Interviewer: The target is a transcription factor of the ArsR/SmtB family from Pirellulaceae, possibly just one domain of it, and the binder is a 72-residue minibinder.

The target sequence is: MSATTQAKIAKQIASQADVFSALGDPTRLSLLCQLGEGSLYSITQLAEGRPQTRQSIRKHLQILESVRLVTATRRGREQLFQIEPKAIRSAAQSLEAIGRQWEDALGRLKDFVEGSSAK

The starting binder is: SEEERERYRRAIEEAKEVKEKLEEQGYEELVEAVKTMIERYEKLANGEMKFVDLYNYVMKLPEIEALIREYL

Modelled complex:
């Protein structure tokens, strides 16, 4: 694998790391679960029943938007948010692919030591 | 999930066997790579994987793959 191809893979992995960071917050996960119901929600609607302020919820949504896990549409004076299903699937696929790479690396080392045994 | 945690525990056992064999054969750089794999699987099995850990392991993977390729 060329150095340029390795650099591309490392950049893609680092980009997905930002997505995983955005997912590593209980409030943001809860917001995504609510948005996963498929509706468009305003900040006021998303803040209902939560201890966080509207301002705090807006900041969380901005983080999710920055990594394209949600999208915002303006309707009058309100912003409406919805989940981006492709981004969620892509993050899940990336986690599976990374896991397979680690498993493959271990498998190659196992084959190496079993094939190169000093006996 | 419980299935995933058990899968990670099995991977830890397998990795420890590989590590011992690499130690016996004197492949110190590969031993360090397997130690990293064990650390990662342990954090996954225990639910202790944090973002900084995830990022660091993702960035280490190409280095480990290059090291393995060097010996194959």
């Amino acid at each position: 694998m060329s150095a340029t191809t390795q650099a591309k893979i490392a950049k893609q992995i680092a980009s997905q790391a930002d997505v995983f960071s955005a997912l590593g917050d209980p409030t943001r996960l809860s917001l995504l679960c609510q948005l996963g119901e498929g509706s468009l929600y305003s900040i006021t609607q998303l803040a209902e029943g939560r201890p966080q302020t509207r301002q705090s919820i807006r900041k969380h949504l901005q983080i999710l938007e920055s990594v394209r896990l949600v999208t915002a549409t303006r309707r009058g004076r309100e912003q409406l948010f919805q989940i981006e299903p492709k981004a969620i699937r892509s993050a899940a696929q990336s986690l599976e692919a990374i896991g397979r790479q680690w498993e493959d690396a271990l498998g190659r080392l196992k084959d190496f030591v079993e094939g190169s045994s000093a006996k | 999930s419980e299935e995933e945690r058990e899968r990670y525990r099995r991977a830890i056992e397998e990795a420890k066997e590989v590590k011992e064999k690499l130690e016996e054969q004197g492949y110190e750089e590969l031993v360090e790579a397997v130690k990293t794999m064990i650390e990662r699987y342990e954090k996954l099995a225990n639910g202790e994987m944090k973002f900084v850990d995830l990022y660091n392991y993702v960035m280490k993977l190409p280095e480990i793959e290059a090291l393995i390729r060097e010996y194959l």

Where is the site?

Designer: It is a helical surface spanning roughly Ile13 to Gly24 and Leu95 to Ser116 of the target, with both nonpolar and charged side chains. Every structure and binding outcome here is computed, not measured.

Interviewer: Edits are always to the binder, then, and the residues they touch are the target's. What about alanine 11 to valine with glutamate 14 to aspartate?

Designer: Both sit in helix 1, where Ala11 grazes Leu106 and Glu14 forms a salt bridge with Lys110. Predicted binding is weaker than at the start, with no reliable placement of the binder. The shorter aspartate may reach Lys110 poorly, and both replacements are less suited to a helix.

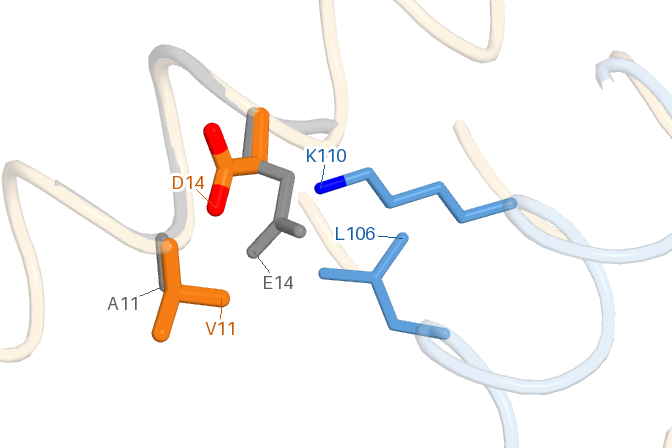
Glutamate 14 to aspartate and alanine 11 to valine near the target's Leu106 and Lys110, with old side chains gray, new ones orange and target residues blue. In every panel, a dashed line is a polar contact in that particular model; the text counts only contacts that most of the models share.

Interviewer: Again from the start, valine 18 to proline and leucine 72 to methionine?

Designer: Val18 packs against Leu106, Leu109 and Lys110, and the terminal Leu72 against Arg108 and Phe112. Predicted affinity is much lower, and the binder's position is uncertain. Proline cannot donate a backbone hydrogen bond, so it probably distorts helix 1.

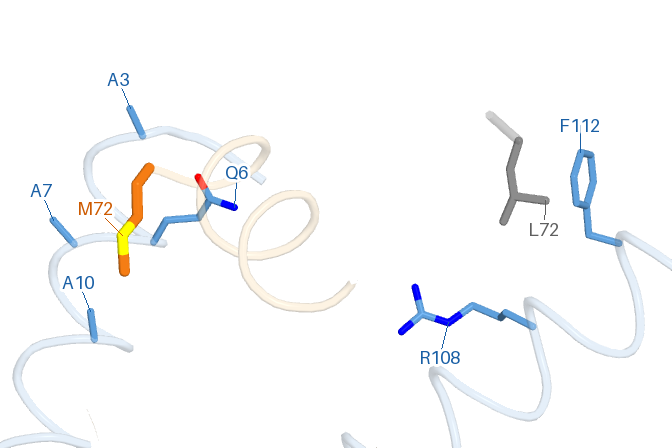
Leucine 72 to methionine near the target's Arg108 and Phe112.

Interviewer: How about glutamate 14 to tyrosine, lysine 21 to glutamine and leucine 22 to methionine?

Designer: Along helix 1, Glu14 pairs with Lys110, Lys21 lies against Val113, and Leu22 meets Phe112 and Val113. The set is predicted to destabilize the complex, and no clear arrangement emerges. Losing the charge opposite Lys110 could contribute.

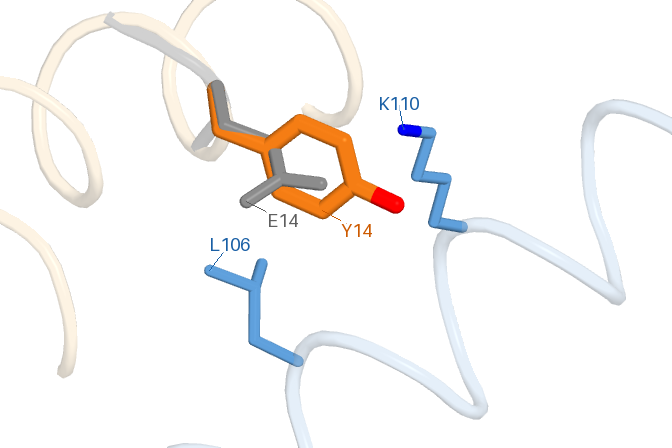
Glutamate 14 to tyrosine beside the target's Leu106 and Lys110.

Interviewer: And alanine 11 to phenylalanine, tyrosine 57 to valine and glutamate 65 to glutamine?

Designer: Ala11 brushes Leu106, while in helix 3 Tyr57 rests on Trp102 and Glu65 forms a salt bridge with Arg108. Predicted binding is reduced, without a dependable model of the contacts. Giving up both a ring and a charge pair is a plausible cause.

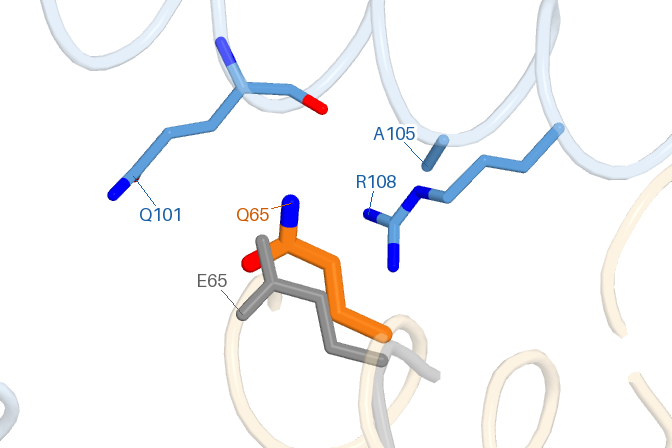
Glutamate 65 to glutamine near the target's Gln101, Ala105 and Arg108.

Interviewer: What happens with glutamine 25 to threonine and valine 58 to leucine?

Designer: Gln25, at the end of helix 1, hydrogen-bonds to Ser116, and Val58 in helix 3 sits against Ile13 and Ile98. Predicted affinity is lower, and the docking is unresolved. Threonine may be too short for Ser116, or leucine too large for its space.

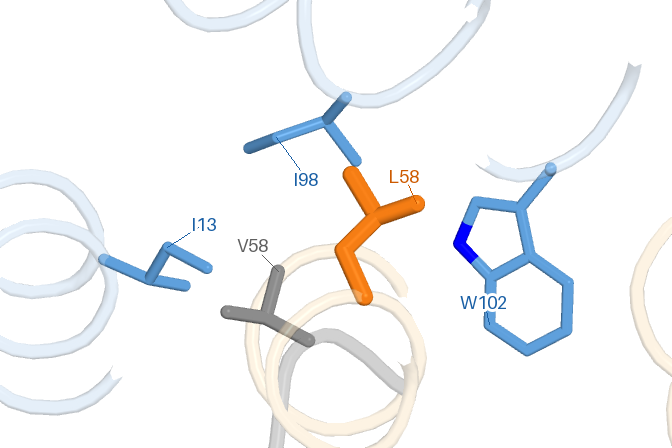
Valine 58 to leucine among the target's Ile13, Ile98 and Trp102.

Interviewer: Take lysine 21 to alanine, phenylalanine 51 to methionine, leucine 61 to glutamate and tyrosine 71 to phenylalanine.

Designer: Lys21 touches Val113. In helix 3, Phe51 covers Ala17 and Ser21, Leu61 meets Gln101 and Trp102, and Tyr71 skims Phe112. Predicted binding is weaker, with no settled binding mode. One suspect is Glu61, which brings a charge to a nonpolar contact.

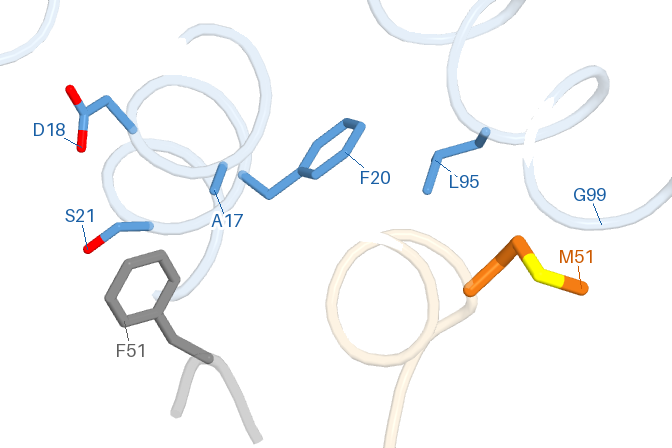
Phenylalanine 51 to methionine near the target's Ala17, Phe20 and Ser21.

Interviewer: What about alanine 11 to arginine and leucine 72 to valine?

Designer: Ala11 only grazes Leu106, and Leu72 lies on Arg108 and Phe112. Predicted binding is stronger, so this becomes the best design so far. Arg11 forms a salt bridge with Glu103, Val72 keeps the Phe112 contact, and the binder's Tyr55 now packs against Phe20. The added charge pair is a likely reason, though neither edit appears alone.

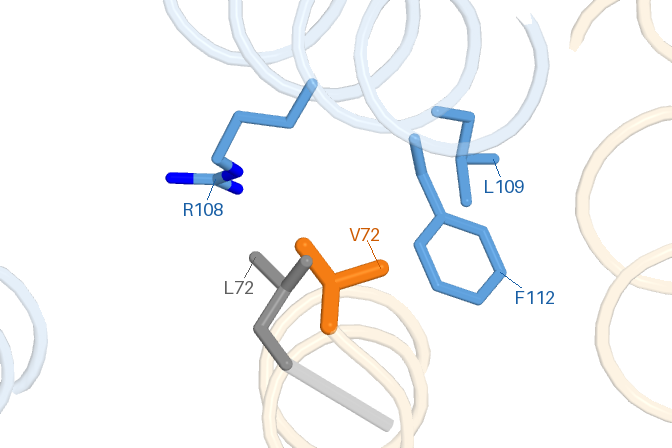
Leucine 72 to valine beside the target's Arg108, Leu109 and Phe112.

Interviewer: From that design, arginine 11 to glutamate, glutamine 25 to histidine and isoleucine 64 to alanine?

Designer: Arg11 pairs with Glu103, Gln25 now just brushes Val113, and Ile64 in helix 3 leans on Trp102. These edits are predicted to destabilize the complex greatly, leaving its geometry uncertain. Glu11 probably repels Glu103, while alanine would cover less of Trp102.

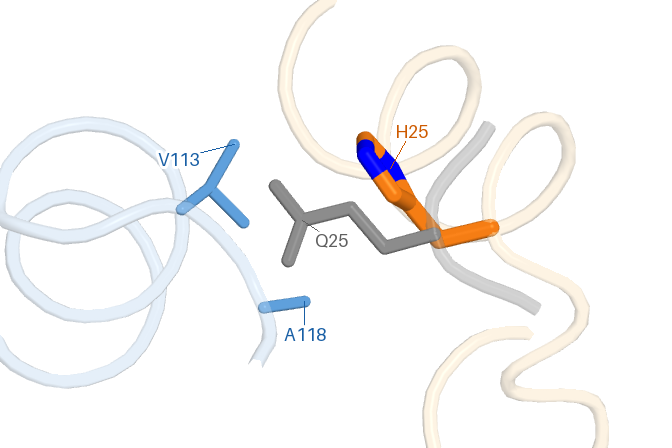
Glutamine 25 to histidine near the target's Val113 and Ala118.

Interviewer: And arginine 11 to leucine with valine 18 to phenylalanine?

Designer: Arg11 has its salt bridge, and Val18 nestles among Leu106, Leu109 and Lys110. Predicted affinity is far lower, and the binder cannot be placed reliably. Leucine has no charge to offer Glu103, and a ring may crowd the space valine fills.

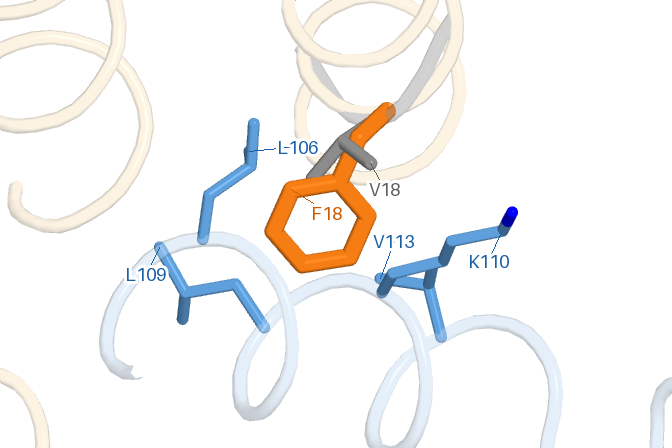
Valine 18 to phenylalanine among the target's Leu106, Leu109, Lys110 and Val113.

Interviewer: How does valine 18 to tryptophan fare with arginine 40 to valine?

Designer: Val18 has those same neighbors, and Arg40 in helix 2 lies along Trp102. Predicted binding is sharply reduced, with no trustworthy structure. Proline, phenylalanine and tryptophan at 18 all accompany large losses, suggesting a need for something compact that preserves the helix, though each comes with another edit.

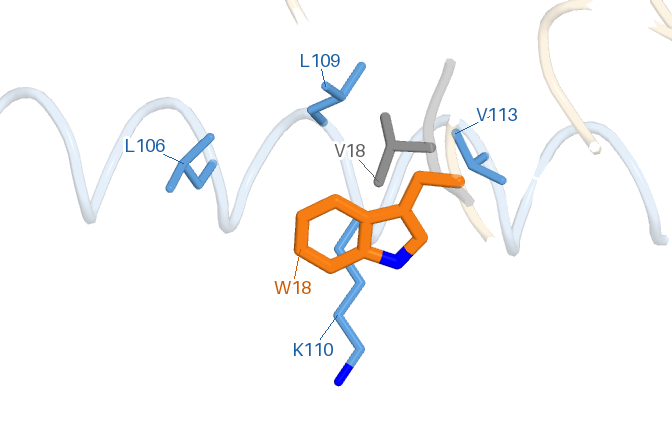
Valine 18 to tryptophan among the target's Leu106, Leu109, Lys110 and Val113.

Interviewer: What of arginine 11 to leucine, tyrosine 41 to aspartate and valine 58 to isoleucine?

Designer: Arg11 pairs with Glu103, Tyr41 in helix 2 lightly touches Trp102, Glu103 and Leu106, and Val58 contacts Ile13, Phe20 and Ile98. Predicted binding is much weaker, and the new contacts cannot be read. Removing a positive charge and adding a negative one near Glu103 is probably unfavorable.

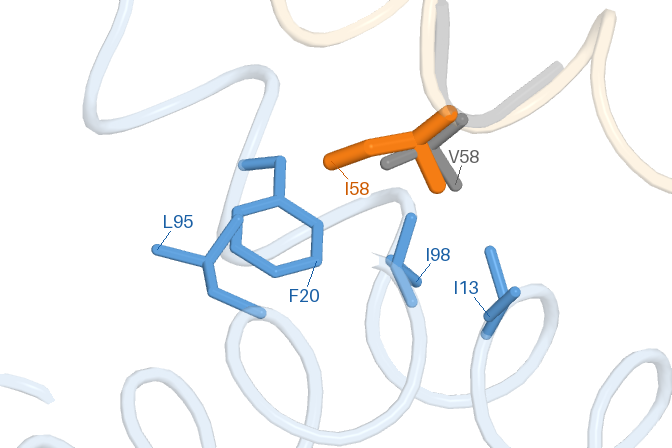
Valine 58 to isoleucine among the target's Ile13, Phe20, Leu95 and Ile98.

Interviewer: Consider methionine 37 to tyrosine, arginine 40 to tryptophan and tyrosine 55 to isoleucine.

Designer: Met37 in helix 2 spans Trp102, Ala105, Leu106 and Leu109. Arg40 meets Trp102, and Tyr55 in helix 3 meets Phe20 and Ser21. Predicted affinity is far lower, with no convincing fit. The bulky rings may crowd Trp102, where flexible methionine can adapt.

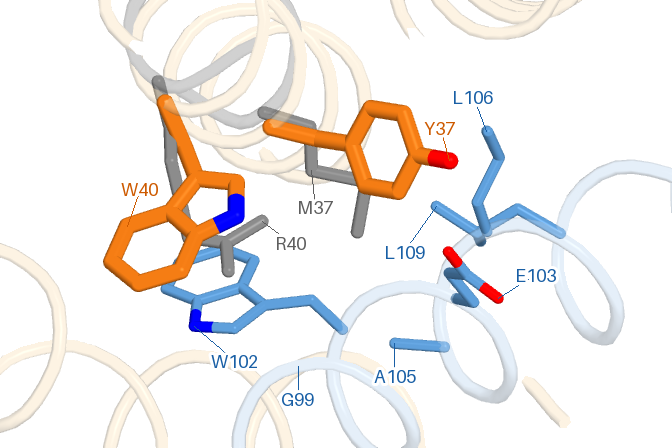
Methionine 37 to tyrosine and arginine 40 to tryptophan around the target's Trp102, Ala105, Leu106 and Leu109.

Interviewer: And phenylalanine 51 to leucine with valine 58 to glycine?

Designer: In the best design so far, Phe51 lies against Leu23 and Leu29, and Val58 against Ile13, Phe20 and Ile98. Predicted binding is essentially unchanged, and the edits are not kept. Leu51 holds the same partners, Gly58 only skims Ile13 and Ile98, and the binder's Val18 trades Leu106 for Val113. Neither the ring at 51 nor a side chain at 58 seems essential.

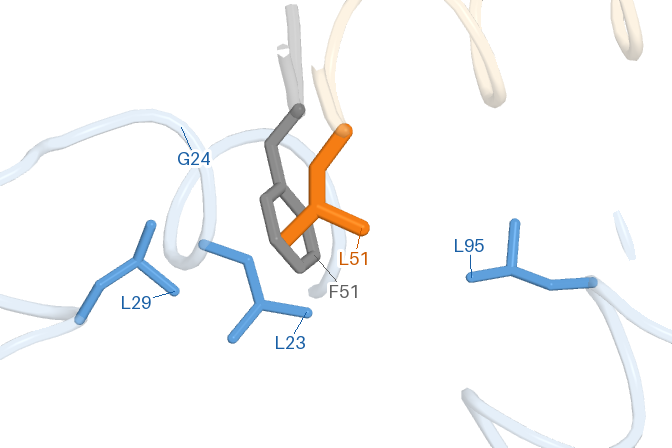
Phenylalanine 51 to leucine near the target's Leu23, Leu29 and Leu95.

Interviewer: What about arginine 40 to tyrosine, lysine 50 to arginine, phenylalanine 51 to valine and valine 58 to glycine?

Designer: Arg40 touches Trp102, and Lys50, in the loop before helix 3, has no steady partner. Phe51 and Val58 sit as just described. Predicted binding is much stronger, making this the best design so far.

Tyr40 packs against Trp102, Arg50 grazes Gly24, Val51 meets Phe20 and Leu23, and Gly58 lightly touches Ile98 and Trp102. The binder's Arg11 adds packing with Glu103 and Leu106, while its Ala15 and Val18 leave Leu106 and Val18 gains Val113. Tyrosine may suit the flat tryptophan ring, and smaller residues may let helix 3 settle closer. Gly58 also appears in the previous design, so it seems insufficient by itself.

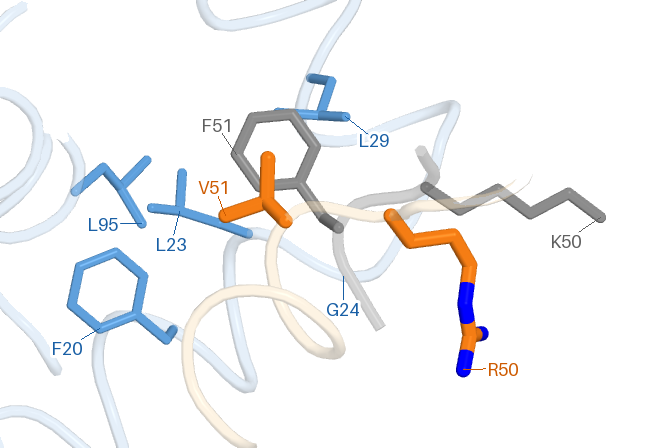
Phenylalanine 51 to valine and lysine 50 to arginine near the target's Phe20, Leu23 and Gly24.

Interviewer: Building on that, glutamine 25 to methionine, leucine 54 to valine and glutamate 70 to lysine?

Designer: Gln25 brushes Val113, Ser116 and Ser117. In helix 3, Leu54 contacts Leu95 and Glu70 has no lasting contact. The combination is predicted to stabilize the complex and becomes the best design so far.

Met25 packs against Phe112 and Val113, Val54 keeps Leu95, and Lys70 remains unengaged. Elsewhere in the binder, Arg50 hydrogen-bonds to the backbone of Gly24, Val51 gains Leu95 and Val52 gains Phe20, although Arg69 loses a hydrogen bond to Gln6. Fuller coverage of both nonpolar patches probably helps, but no edit can be singled out.

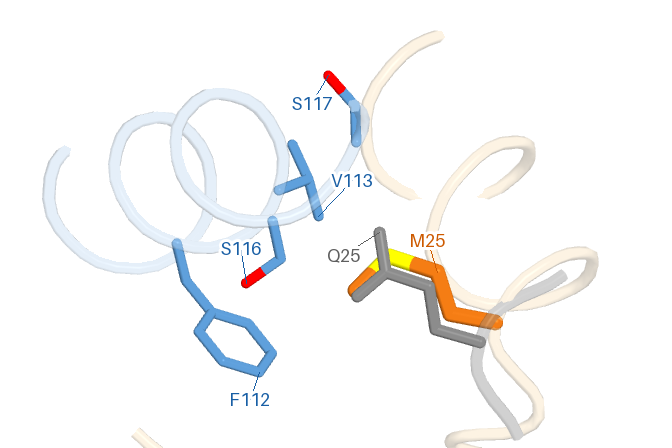
Glutamine 25 to methionine beside the target's Phe112, Val113 and Ser116.

Interviewer: From there, tyrosine 55 to leucine, glutamate 65 to aspartate and isoleucine 68 to leucine?

Designer: All lie in helix 3. Tyr55 now hydrogen-bonds to the backbone at Ile13, Ala14 and Ala17, and packs against Ile13, Gln16, Ala17 and Phe20. Glu65 pairs with Arg108, and Ile68 touches Ala105, Arg108 and Leu109. Predicted binding is greatly reduced.

Asp65 keeps the salt bridge and Leu68 keeps its partners, but Leu55 meets only Phe20 and Leu95. The binder's Arg50 also loses its bond to Gly24, and its Val51 leaves Phe20 and Leu23. That points toward the missing tyrosine, whose ring and hydroxyl may anchor this region.

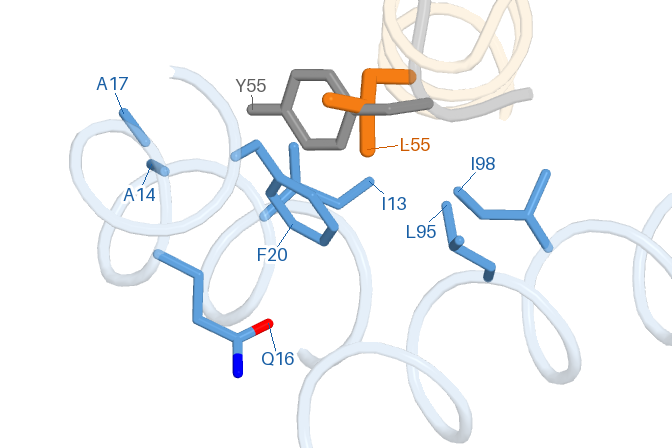
Tyrosine 55 to leucine near the target's Ile13, Ala14, Ala17 and Phe20.

Interviewer: How about lysine 21 to leucine, leucine 22 to methionine and tyrosine 57 to leucine?

Designer: Lys21 touches Val113, Leu22 touches Phe112 and Val113, and Tyr57 rests on Trp102. Predicted affinity is much lower. Leu21 stays on Val113, Met22 swaps Phe112 for Leu109, and Leu57 hardly reaches Trp102. The binder's Met25 also leaves Phe112, and its Arg50 and Tyr55 lose hydrogen bonds to Gly24 and Ala14. Despite some new packing elsewhere, uncovering the target's aromatic rings probably costs more.

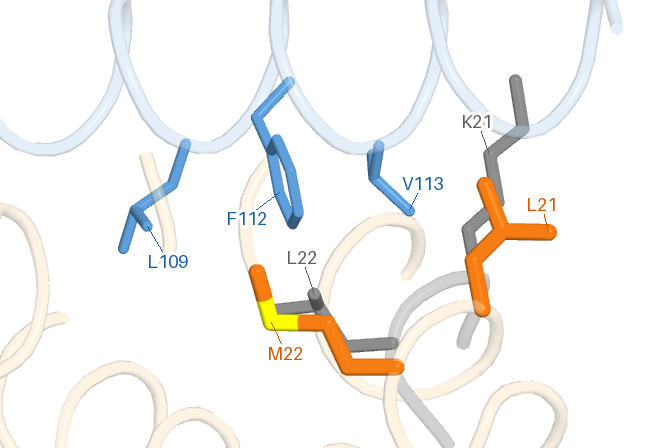
Leucine 22 to methionine and lysine 21 to leucine beside the target's Leu109, Phe112 and Val113.

Interviewer: And tyrosine 27 to phenylalanine with tyrosine 57 to valine?

Designer: Tyr27, in the loop after helix 1, lies against Phe112, and Tyr57 against Trp102. The pair is predicted to destabilize the complex severely, and the binder's position is in doubt. Phenylalanine keeps the ring, so suspicion falls more on valine, especially as every design shrinking Tyr57 loses ground.

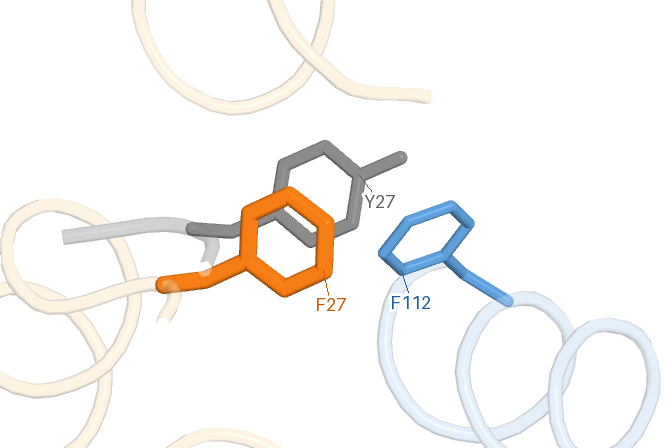
Tyrosine 27 to phenylalanine beside the target's Phe112.

Interviewer: What about lysine 21 to tyrosine, methionine 37 to phenylalanine, tyrosine 40 to histidine and glutamate 65 to aspartate?

Designer: Lys21 meets Val113, Met37 meets Trp102, Ala105 and Leu106, Tyr40 lies on Trp102, and Glu65 pairs with Arg108. Predicted binding is far weaker, with no dependable arrangement. A rigid ring at 37 may again fit badly, though any of these edits could contribute.

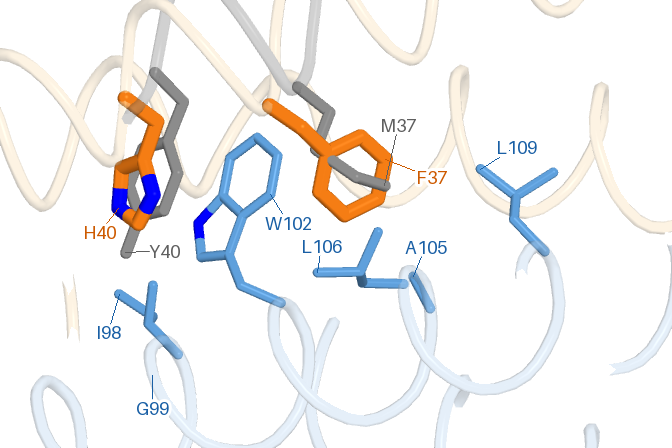
Methionine 37 to phenylalanine and tyrosine 40 to histidine around the target's Trp102, Ala105 and Leu106.

Interviewer: Which design is best overall?

Designer: The one carrying Arg11, Met25, Tyr40, Arg50, Val51, Val54, Gly58, Lys70 and Val72. Its predicted binding is much stronger than at the start, and its interface is modelled with confidence.

Its sequence is: SEEERERYRRRIEEAKEVKEKLEEMGYEELVEAVKTMIEYYEKLANGEMRVVDVYNYGMKLPEIEALIRKYV

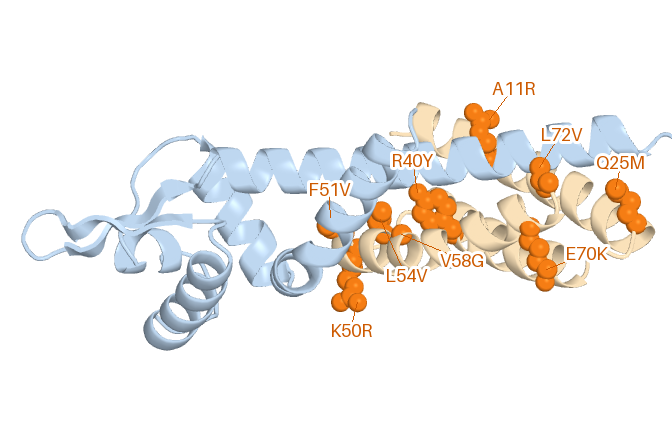
The whole final complex, with the target pale blue, the binder pale orange and side chains that differ from the start as orange spheres.

Interviewer: So what does this target want from a binder?

Designer: The predictions favor surrounding the target's Trp102 with the binder's Tyr40 and Tyr57, flexible Met37, and aliphatic Leu61 and Ile64. The target's Leu109, Phe112 and Val113 suit a compact Val18, with nonpolar cover from Leu22, Met25, Tyr27, Ile68 and Val72.

At the other patch, they favor the binder's Tyr55 reaching the target backbone around Ala14, Arg50 reaching Gly24, small valines at 51, 52 and 54 against Phe20 and Leu95, and little bulk at 58. Charges should be complementary, with the binder's Arg7 and Arg11 facing Glu103, Glu14 facing Lys110, and Glu65 facing Arg108.

Because edits come in groups, the warnings are inferences. The predictions disfavor proline at binder position 18, rings at 18 or 37, acidic residues facing the target's Glu103 or Trp102, and replacing the binder's Tyr55 or Tyr57 with smaller aliphatic side chains.